Nanobody mutations at the interface with Pam3 gp18

The site on the cyanophage baseplate Pam3 plug gp18 domain-containing protein poses a mixed chemical problem. Its strands and loops present aromatic and aliphatic side chains close to several glutamates, so a binder has to cover a nonpolar surface without burying unpaired charges. Every structure and outcome described here comes from a predictive model, and none was measured.

Target sequence: MIMQQIPVTQSPHQEQTFEFNGTKIRLTLRFNSVGRFWAMDVFELVNQKQICTGQALACGVPLLVRSTQPYFFFLEDESGAELDPMEISDLGTRCFLYIGEKSS

Starting nanobody: ELQLVESGGGLVQAGGSLTVSCAASGRTFSRDVLGWSRQAPGKERELVAVIFKRGDTIYADTVKGRFTISRDNAKNTLYLQMNSLKPEDTAMYYCAAARLGRYLPTYWGQGTQVTVSG

Computed backbone of the complex, before any changes:
Amino acid sequence: MIMQQIPVTQSPHQEQTFEFNGTKIRLTLRFNSVGRFWAMDVFELVNQKQICTGQALACGVPLLVRSTQPYFFFLEDESGAELDPMEISDLGTRCFLYIGEKSS
Amino acid sequence: ELQLVESGGGLVQAGGSLTVSCAASGRTFSRDVLGWSRQAPGKERELVAVIFKRGDTIYADTVKGRFTISRDNAKNTLYLQMNSLKPEDTAMYYCAAARLGRYLPTYWGQGTQVTVSG
Repeated sequence: MIMQQIPVTQSPHQEQTFEFNGTKIRLTLRFNSVGRFWAMDVFELVNQKQICTGQALACGVPLLVRSTQPYFFFLEDESGAELDPMEISDLGTRCFLYIGEKSS
Repeated sequence: ELQLVESGGGLVQAGGSLTVSCAASGRTFSRDVLGWSRQAPGKERELVAVIFKRGDTIYADTVKGRFTISRDNAKNTLYLQMNSLKPEDTAMYYCAAARLGRYLPTYWGQGTQVTVSG
């Protein structure tokens, strides 16, 4: 299984661009303090295509797995309790974000 | 240290069915992402199926609808049910387990051979 860790911080609004298997991706992460959840936006730079907006981060389940894209995201709770990141400080400390291939 | 041992491979006629198993020891894999990969002679290893700890699955397009991955956390065992087998499914099948996190490796079994004739 091929999964690559995406380095993340606790900044409540963060954005990064990276390449995964030849696809240039812009990832935006935002913390919603009212709803107490982290959300992600995924945009493909070369295709100029918004893949998702406001996708809530949940631990232990593959994110965007039902999309047509050849990749998915996965948030791991290192404590093993499978608790979603409900605090700003949970991301990059207890919950770690990965991107993986759906197929070879 | 996690150890994975595949079993259940063998010779089967095209159109037939076979189940391969992967028994884990050393620790439980209930928190792991588990998968099956395969490698045919002269080819690169390819992903066949993945099952996540909450039960979501991913299948390679070449096996979708024919193969079913499942896990039994109580028995610490991973399964791959293979139906409608084709000669191109002939390969060494490998079990894998990954607990994601800093510095944690992926564990691999030694493989079990599946040969589809006809």

Residues are numbered sequentially along each chain, not by an antibody scheme. At the start, binder F52 and I58 in CDR2 cover target P62, V65, F72 and F74, while binder K53 pairs with target E76 and E82. In CDR3, L100 rests against target M3, F74, E76 and Y98. This design is the current lead until a variant outperforms it.

Trial 1, Y59F/A97Y/G101A, is predicted to weaken binding and is dropped. Binder Y59 and A97 only graze the target beforehand, whereas G101 makes a backbone hydrogen bond to target Y98. The variant cannot be placed reliably. CDR3 may need glycine's flexibility or lack room for tyrosine, but neither effect is isolated.

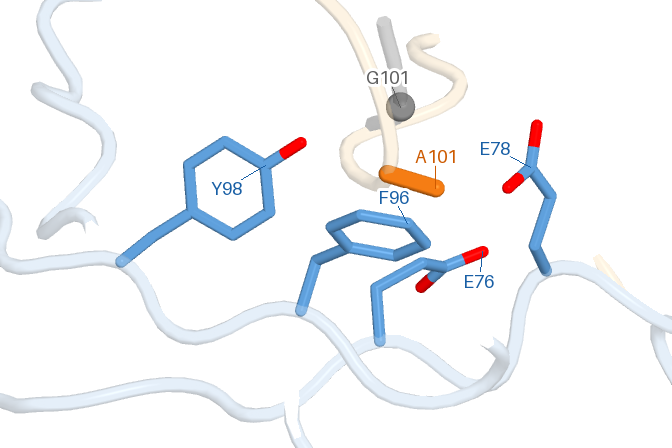
Binder G101A near target E76, E78, F96 and Y98, with the old side chain gray, the new one orange and target residues blue. Each close-up shows one of several predicted models, with close polar atoms joined by dashes; the text goes by what most predictions agree on, which may be fewer bonds.

Trial 2, V33I/R54K/T106N, outperforms in silico and becomes the current lead. In CDR1, the larger I33 reaches target M3 as well as M1 and F74, possibly filling the nonpolar surface better. Binder K54 keeps arginine's hydrogen bond to the target C59 backbone but leaves V61. Binder position 106 still only brushes target M1.

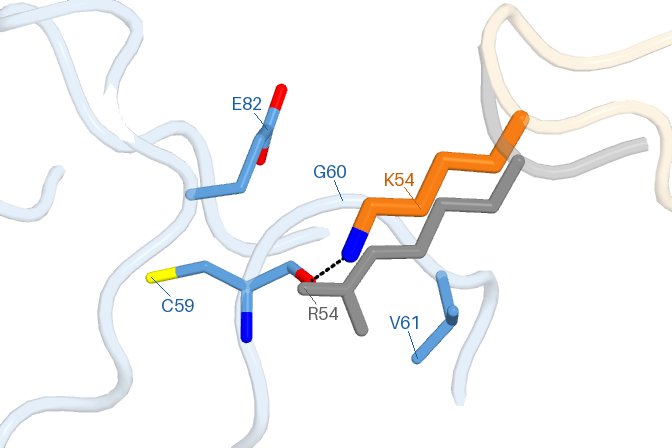
Binder R54K beside target C59, G60, V61 and E82.

With K53R/A96W in trial 3, the modelled interface improves, and both mutations are kept. Binder R53 preserves the salt bridges to target E76 and E82. In CDR3, W96 reaches target M1 where alanine had no steady contact, while binder I33 releases M1. The added ring or arginine's broader charged group could be responsible.

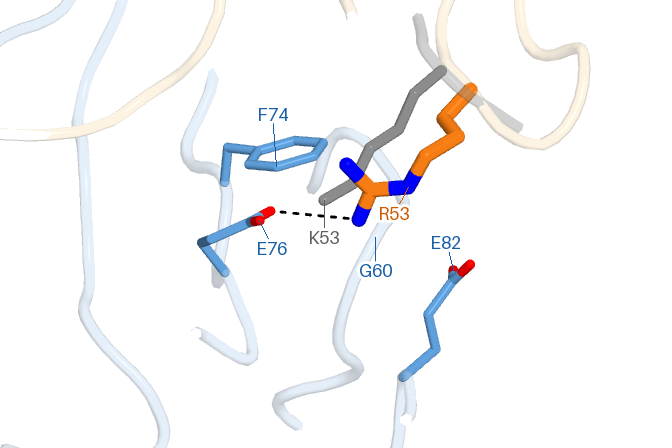
Binder K53R with target F74, E76 and E82.

In trial 4, D56Y makes the nanobody far less likely to bind, by the model, and is discarded. Binder D56 lies against target P62, and with tyrosine there no dependable complex emerges. The old contact does not explain so large an effect.

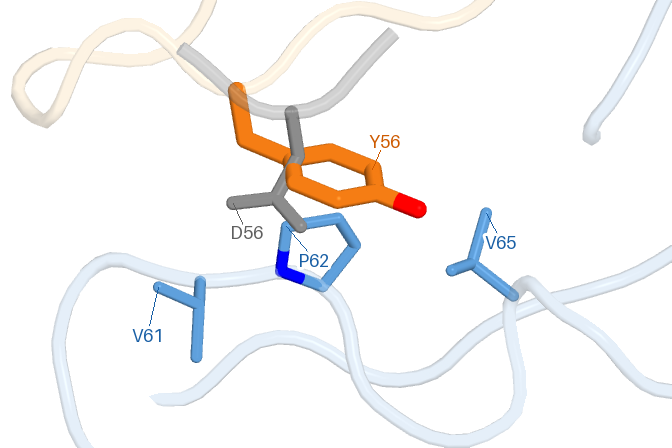
Binder D56Y near target V61, P62 and V65.

Trial 5, P105K, is predicted to strengthen binding greatly and is carried forward. Neither residue at this CDR3 position touches the target steadily. Elsewhere, binder R31 gains a salt bridge to target E76 and framework L47 meets target E101, while binder V50 leaves target M1 and binder K54 leaves target C59 and G60. The benefit seems indirect, perhaps because removing proline's ring lets the loop settle differently.

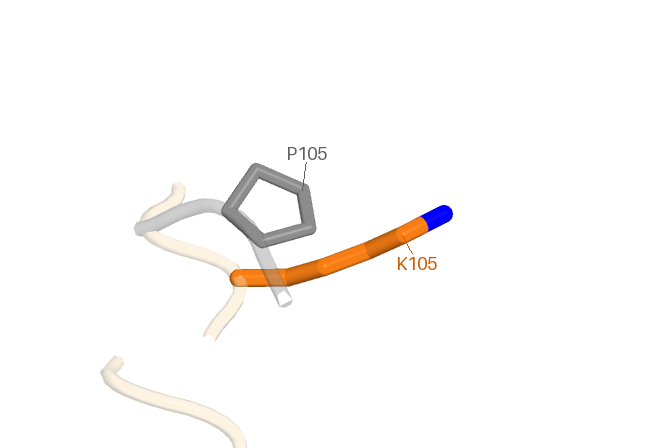
Binder P105K, with the old binder laid onto the new pose and no target residue close enough to draw.

The modelled interface deteriorates sharply with I33V/D56Y/I58M in trial 6, so the current lead stands. Binder V33 loses target M3 and F74, binder M58 loses target K102, and the salt bridge from binder R31 disappears. Binder Y56 adds target V61, apparently too little to offset these losses.

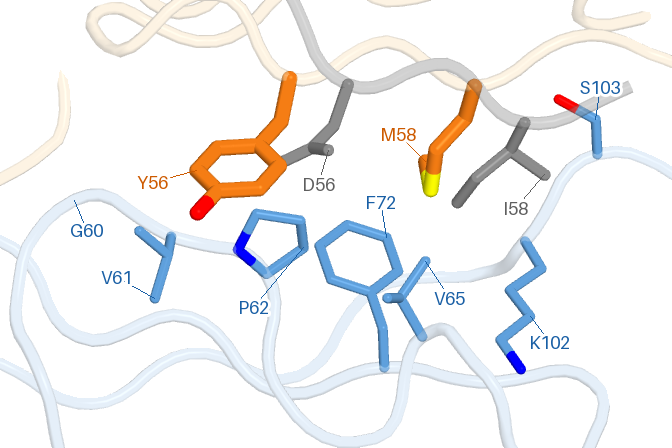
Binder I58M/D56Y with target V61, P62, V65, F72 and K102.

Trial 7, F29I/D56Y/R99E, outperforms the current lead in silico and replaces it. Binder Y56 covers target V61 as well as P62, a nonpolar pair suited to a ring, while binder I29 and E99 make no steady contact. In CDR3, L104 gains a backbone hydrogen bond to target Q5 and N106 meets target I2, though R102 loses a salt bridge to target E78. Given trials 4 and 6, the value of Y56 appears to depend on the surrounding sequence.

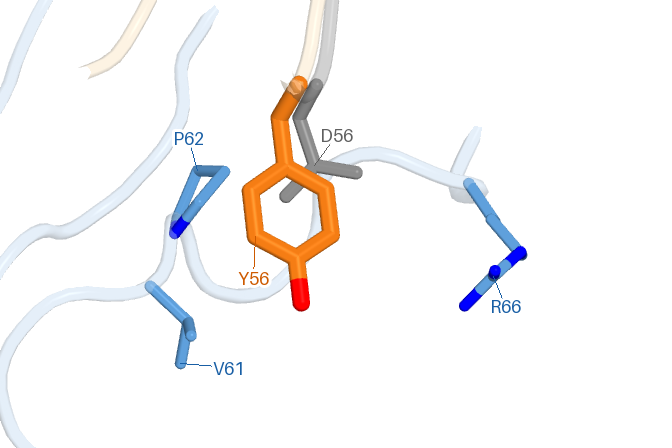
Binder D56Y beside target V61, P62 and R66.

Trial 8, R53K/W96A/N106R, is predicted to weaken binding severely and is rejected. Binder K53 holds target E76 but not E82. Binder positions 96 and 106 both release target I2, and the hydrogen bond to the target M3 backbone is lost. A looser hold on the target's N-terminal segment is a plausible cause.

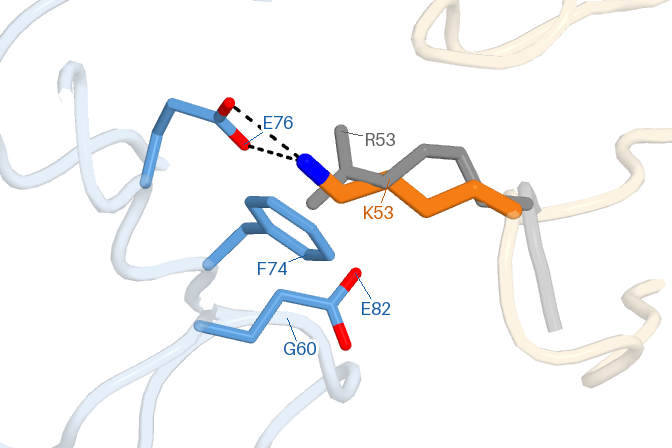
Binder R53K near target F74, E76 and E82.

In trial 9, R102K/L104H underperforms in silico and is set aside. Both original CDR3 residues make backbone hydrogen bonds to target Q5. Binder K102 bonds instead to target E78, and binder H104 to target M3 while losing Q4, which suggests that the pairing with Q5 is hard to replace.

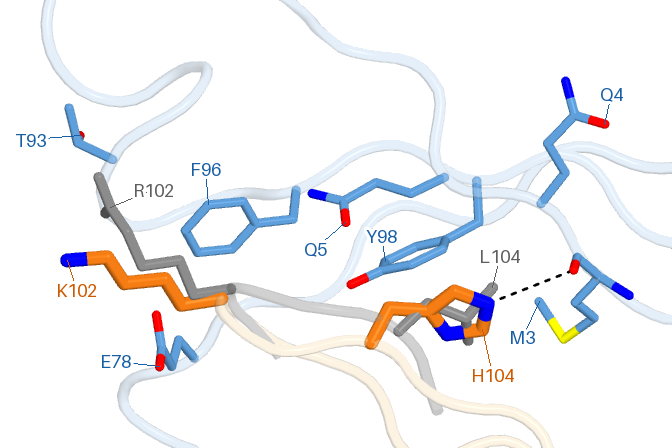
Binder L104H/R102K with target M3, Q4, Q5, E78, F96 and Y98.

Trial 10 introduces L100F/R102S/Y103R, and the modelled interface deteriorates markedly, so none is kept. The pose shifts, with binder F100 leaving target F74 and Y98 for G80. Binder R103 takes over the contact with target F96 from position 102 and the bond to target Y98 from G101, and binder R31 loses its salt bridge. Phenylalanine may fit poorly where leucine sat, although its neighbors change too.

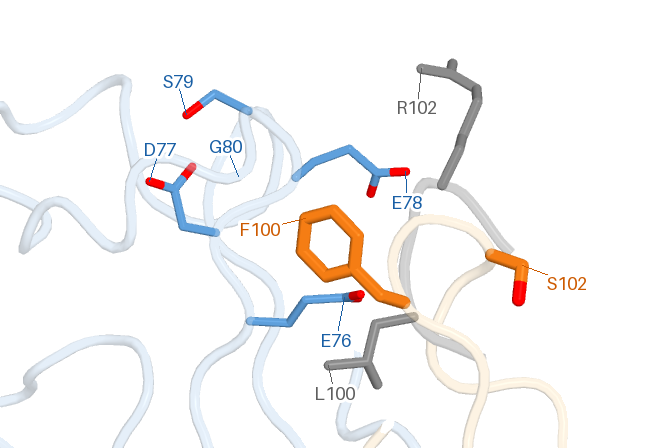
Binder L100F/R102S near target E76, E78 and G80, with the old binder laid onto the new pose.

F52L/R53F/L104F, in trial 11, is much less likely to bind, by the model, and is dropped. The smaller binder L52 no longer reaches target F72, and binder F104 lacks leucine's backbone bond to target Q5. Binder F53 lies against target E76 and E82 without balancing their charge, which is probably costly, and binder K54 also loses its salt bridge.

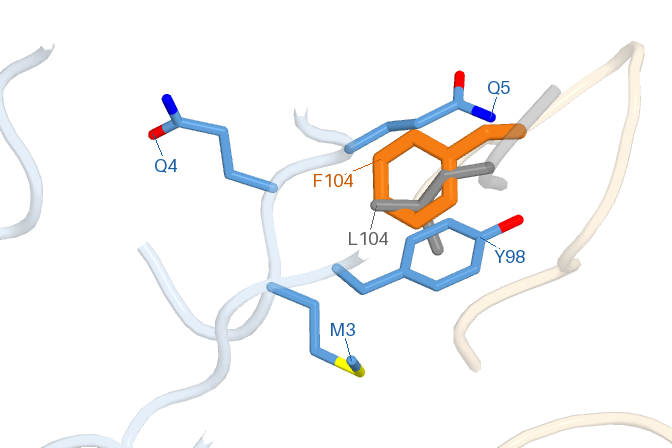
Binder L104F with target M3, Q4, Q5 and Y98.

Trial 12, F52T/G101E, underperforms badly in silico and is discarded. No reliable pose remains. Threonine is probably too small to replace the binder's ring across target P62, F72 and F74, while glutamate may disturb the backbone bond to target Y98 and adds negative charge near an acidic surface.

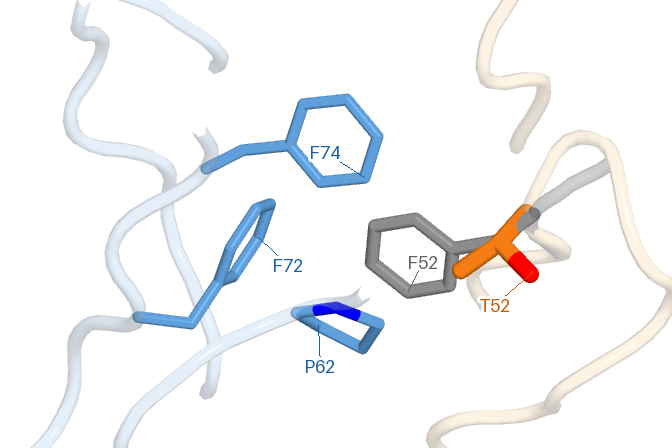
Binder F52T near target P62, F72 and F74, with the variant laid onto the earlier design's pose.

In trial 13, K54D/W96Y/Y103P is predicted to weaken binding and is not retained. Binder D54 loses the salt bridge to target E82, which it may repel, whereas binder Y96 still touches target I2. Proline may constrain CDR3, since the adjacent R102 loses its bond to target Q5.

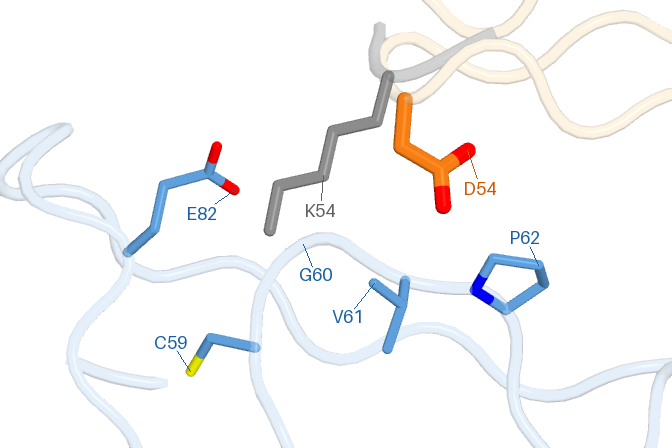
Binder K54D beside target V61, P62 and E82.

Trial 14, R31K/F52Y/Y56N, is far less likely to bind, by the model, and the current lead stays. The mutations alter the binder's salt bridge partner for target E76 and both rings on target P62. Added polarity over this nonpolar patch may be unfavorable, but without a trustworthy pose the cause is uncertain.

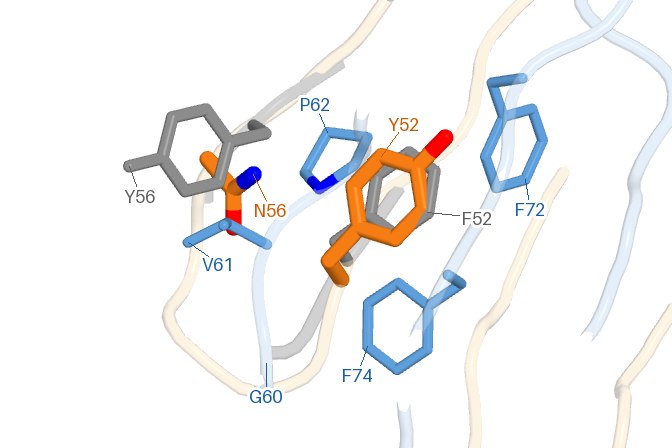
Binder F52Y/Y56N near target V61, P62, F72 and F74.

Trial 15 restores three starting residues through I33V/R53K/Y56D, and the modelled interface deteriorates, so they are not kept. Binder K53 retains both salt bridges, but binder V33 loses target F74 and binder D56 loses target V61. Reduced nonpolar coverage is a likely explanation.

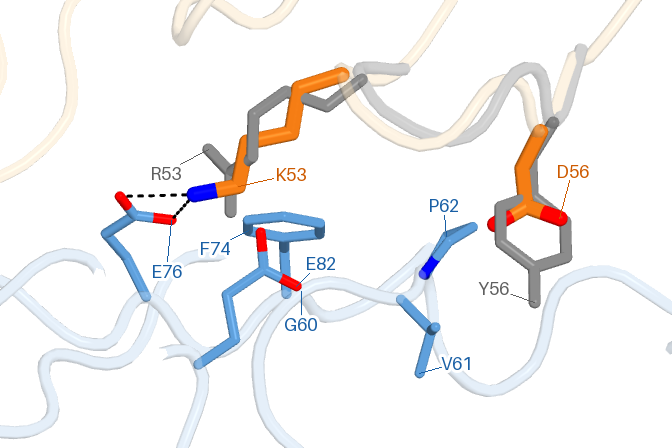
Binder R53K/Y56D with target V61, P62, E76 and E82.

Trial 16, I33V/R53K/K54R, underperforms in silico and is dropped. Binder V33 again misses target F74. Binder R54 bonds to the target C59 backbone, but neither it nor K53 forms a salt bridge with target E82. Either loss could matter.

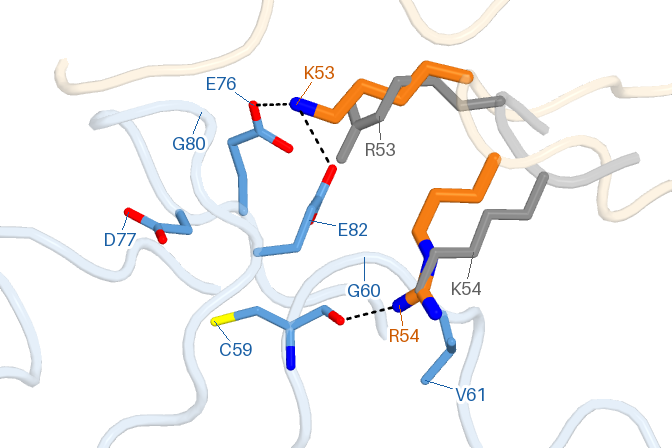
Binder K54R/R53K beside target C59, G60, E76 and E82.

In trial 17, R53K/K54R/N106T leaves predicted binding about unchanged, and the current lead is retained. Binder K53 pairs with target E76 and binder R54 with target E82. Binder T106 loses target I2 and M3, while binder R102 gains a salt bridge to target E78. The contrast with trial 16 hints that I33 and a partner for each glutamate matter more than the choice of lysine or arginine.

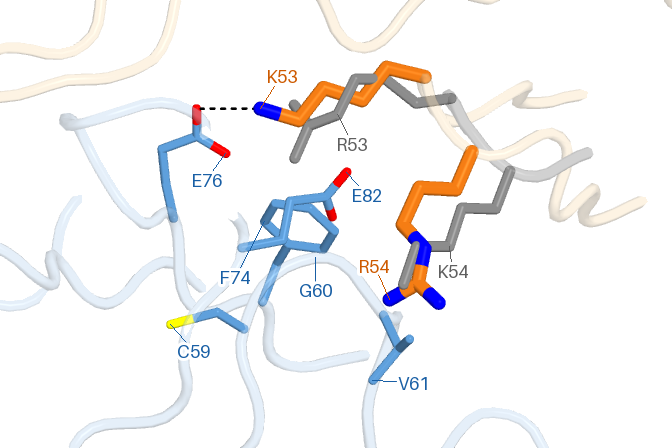
Binder K54R/R53K with target G60, F74, E76 and E82.

The best design overall comes from trial 7 and carries F29I/V33I/K53R/R54K/D56Y/A96W/R99E/P105K/T106N. It far outperforms the starting nanobody in silico, and its interface is predicted with confidence.

Final sequence: ELQLVESGGGLVQAGGSLTVSCAASGRTISRDILGWSRQAPGKERELVAVIFRKGYTIYADTVKGRFTISRDNAKNTLYLQMNSLKPEDTAMYYCWAAELGRYLKNYWGQGTQVTVSG

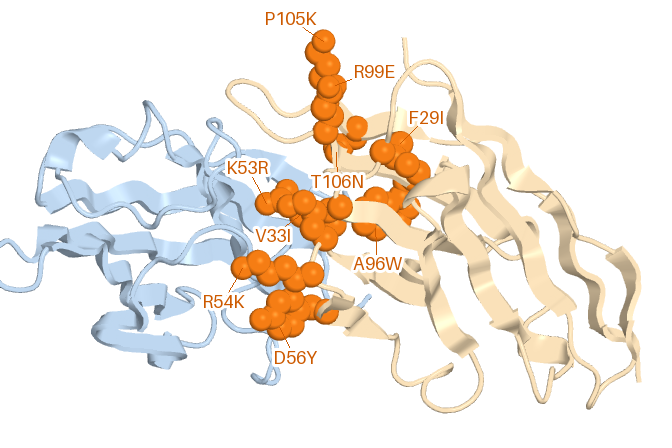
The whole final complex, with the target pale blue, the binder pale orange and side chains that differ from the start as orange spheres.

The predictions favor a binder with a nonpolar center and positive charge beside it. Binder I33, F52 and I58 cover target M3, P62, V65, F72 and F74, and binder L100 sits against target F74 and Y98. Binder Y56 extends that cover, but only some sequences accommodate it. Basic side chains at binder positions 31, 53 and 54 pair with target E76 and E82. In CDR3, the favored arrangement has a large ring at 96 against target I2, backbone hydrogen bonds from G101 to target Y98 and from R102 and L104 to target Q5, and lysine rather than proline at 105, the only gain traced to a single mutation.

The predictions disfavor smaller or more polar residues at binder position 52, valine at 33, loss of positive charge at 53 or 54, replacement of G101, and CDR3 changes that break the pairing with the target's N-terminal strand. These cautions are inferences from mutations made in combination.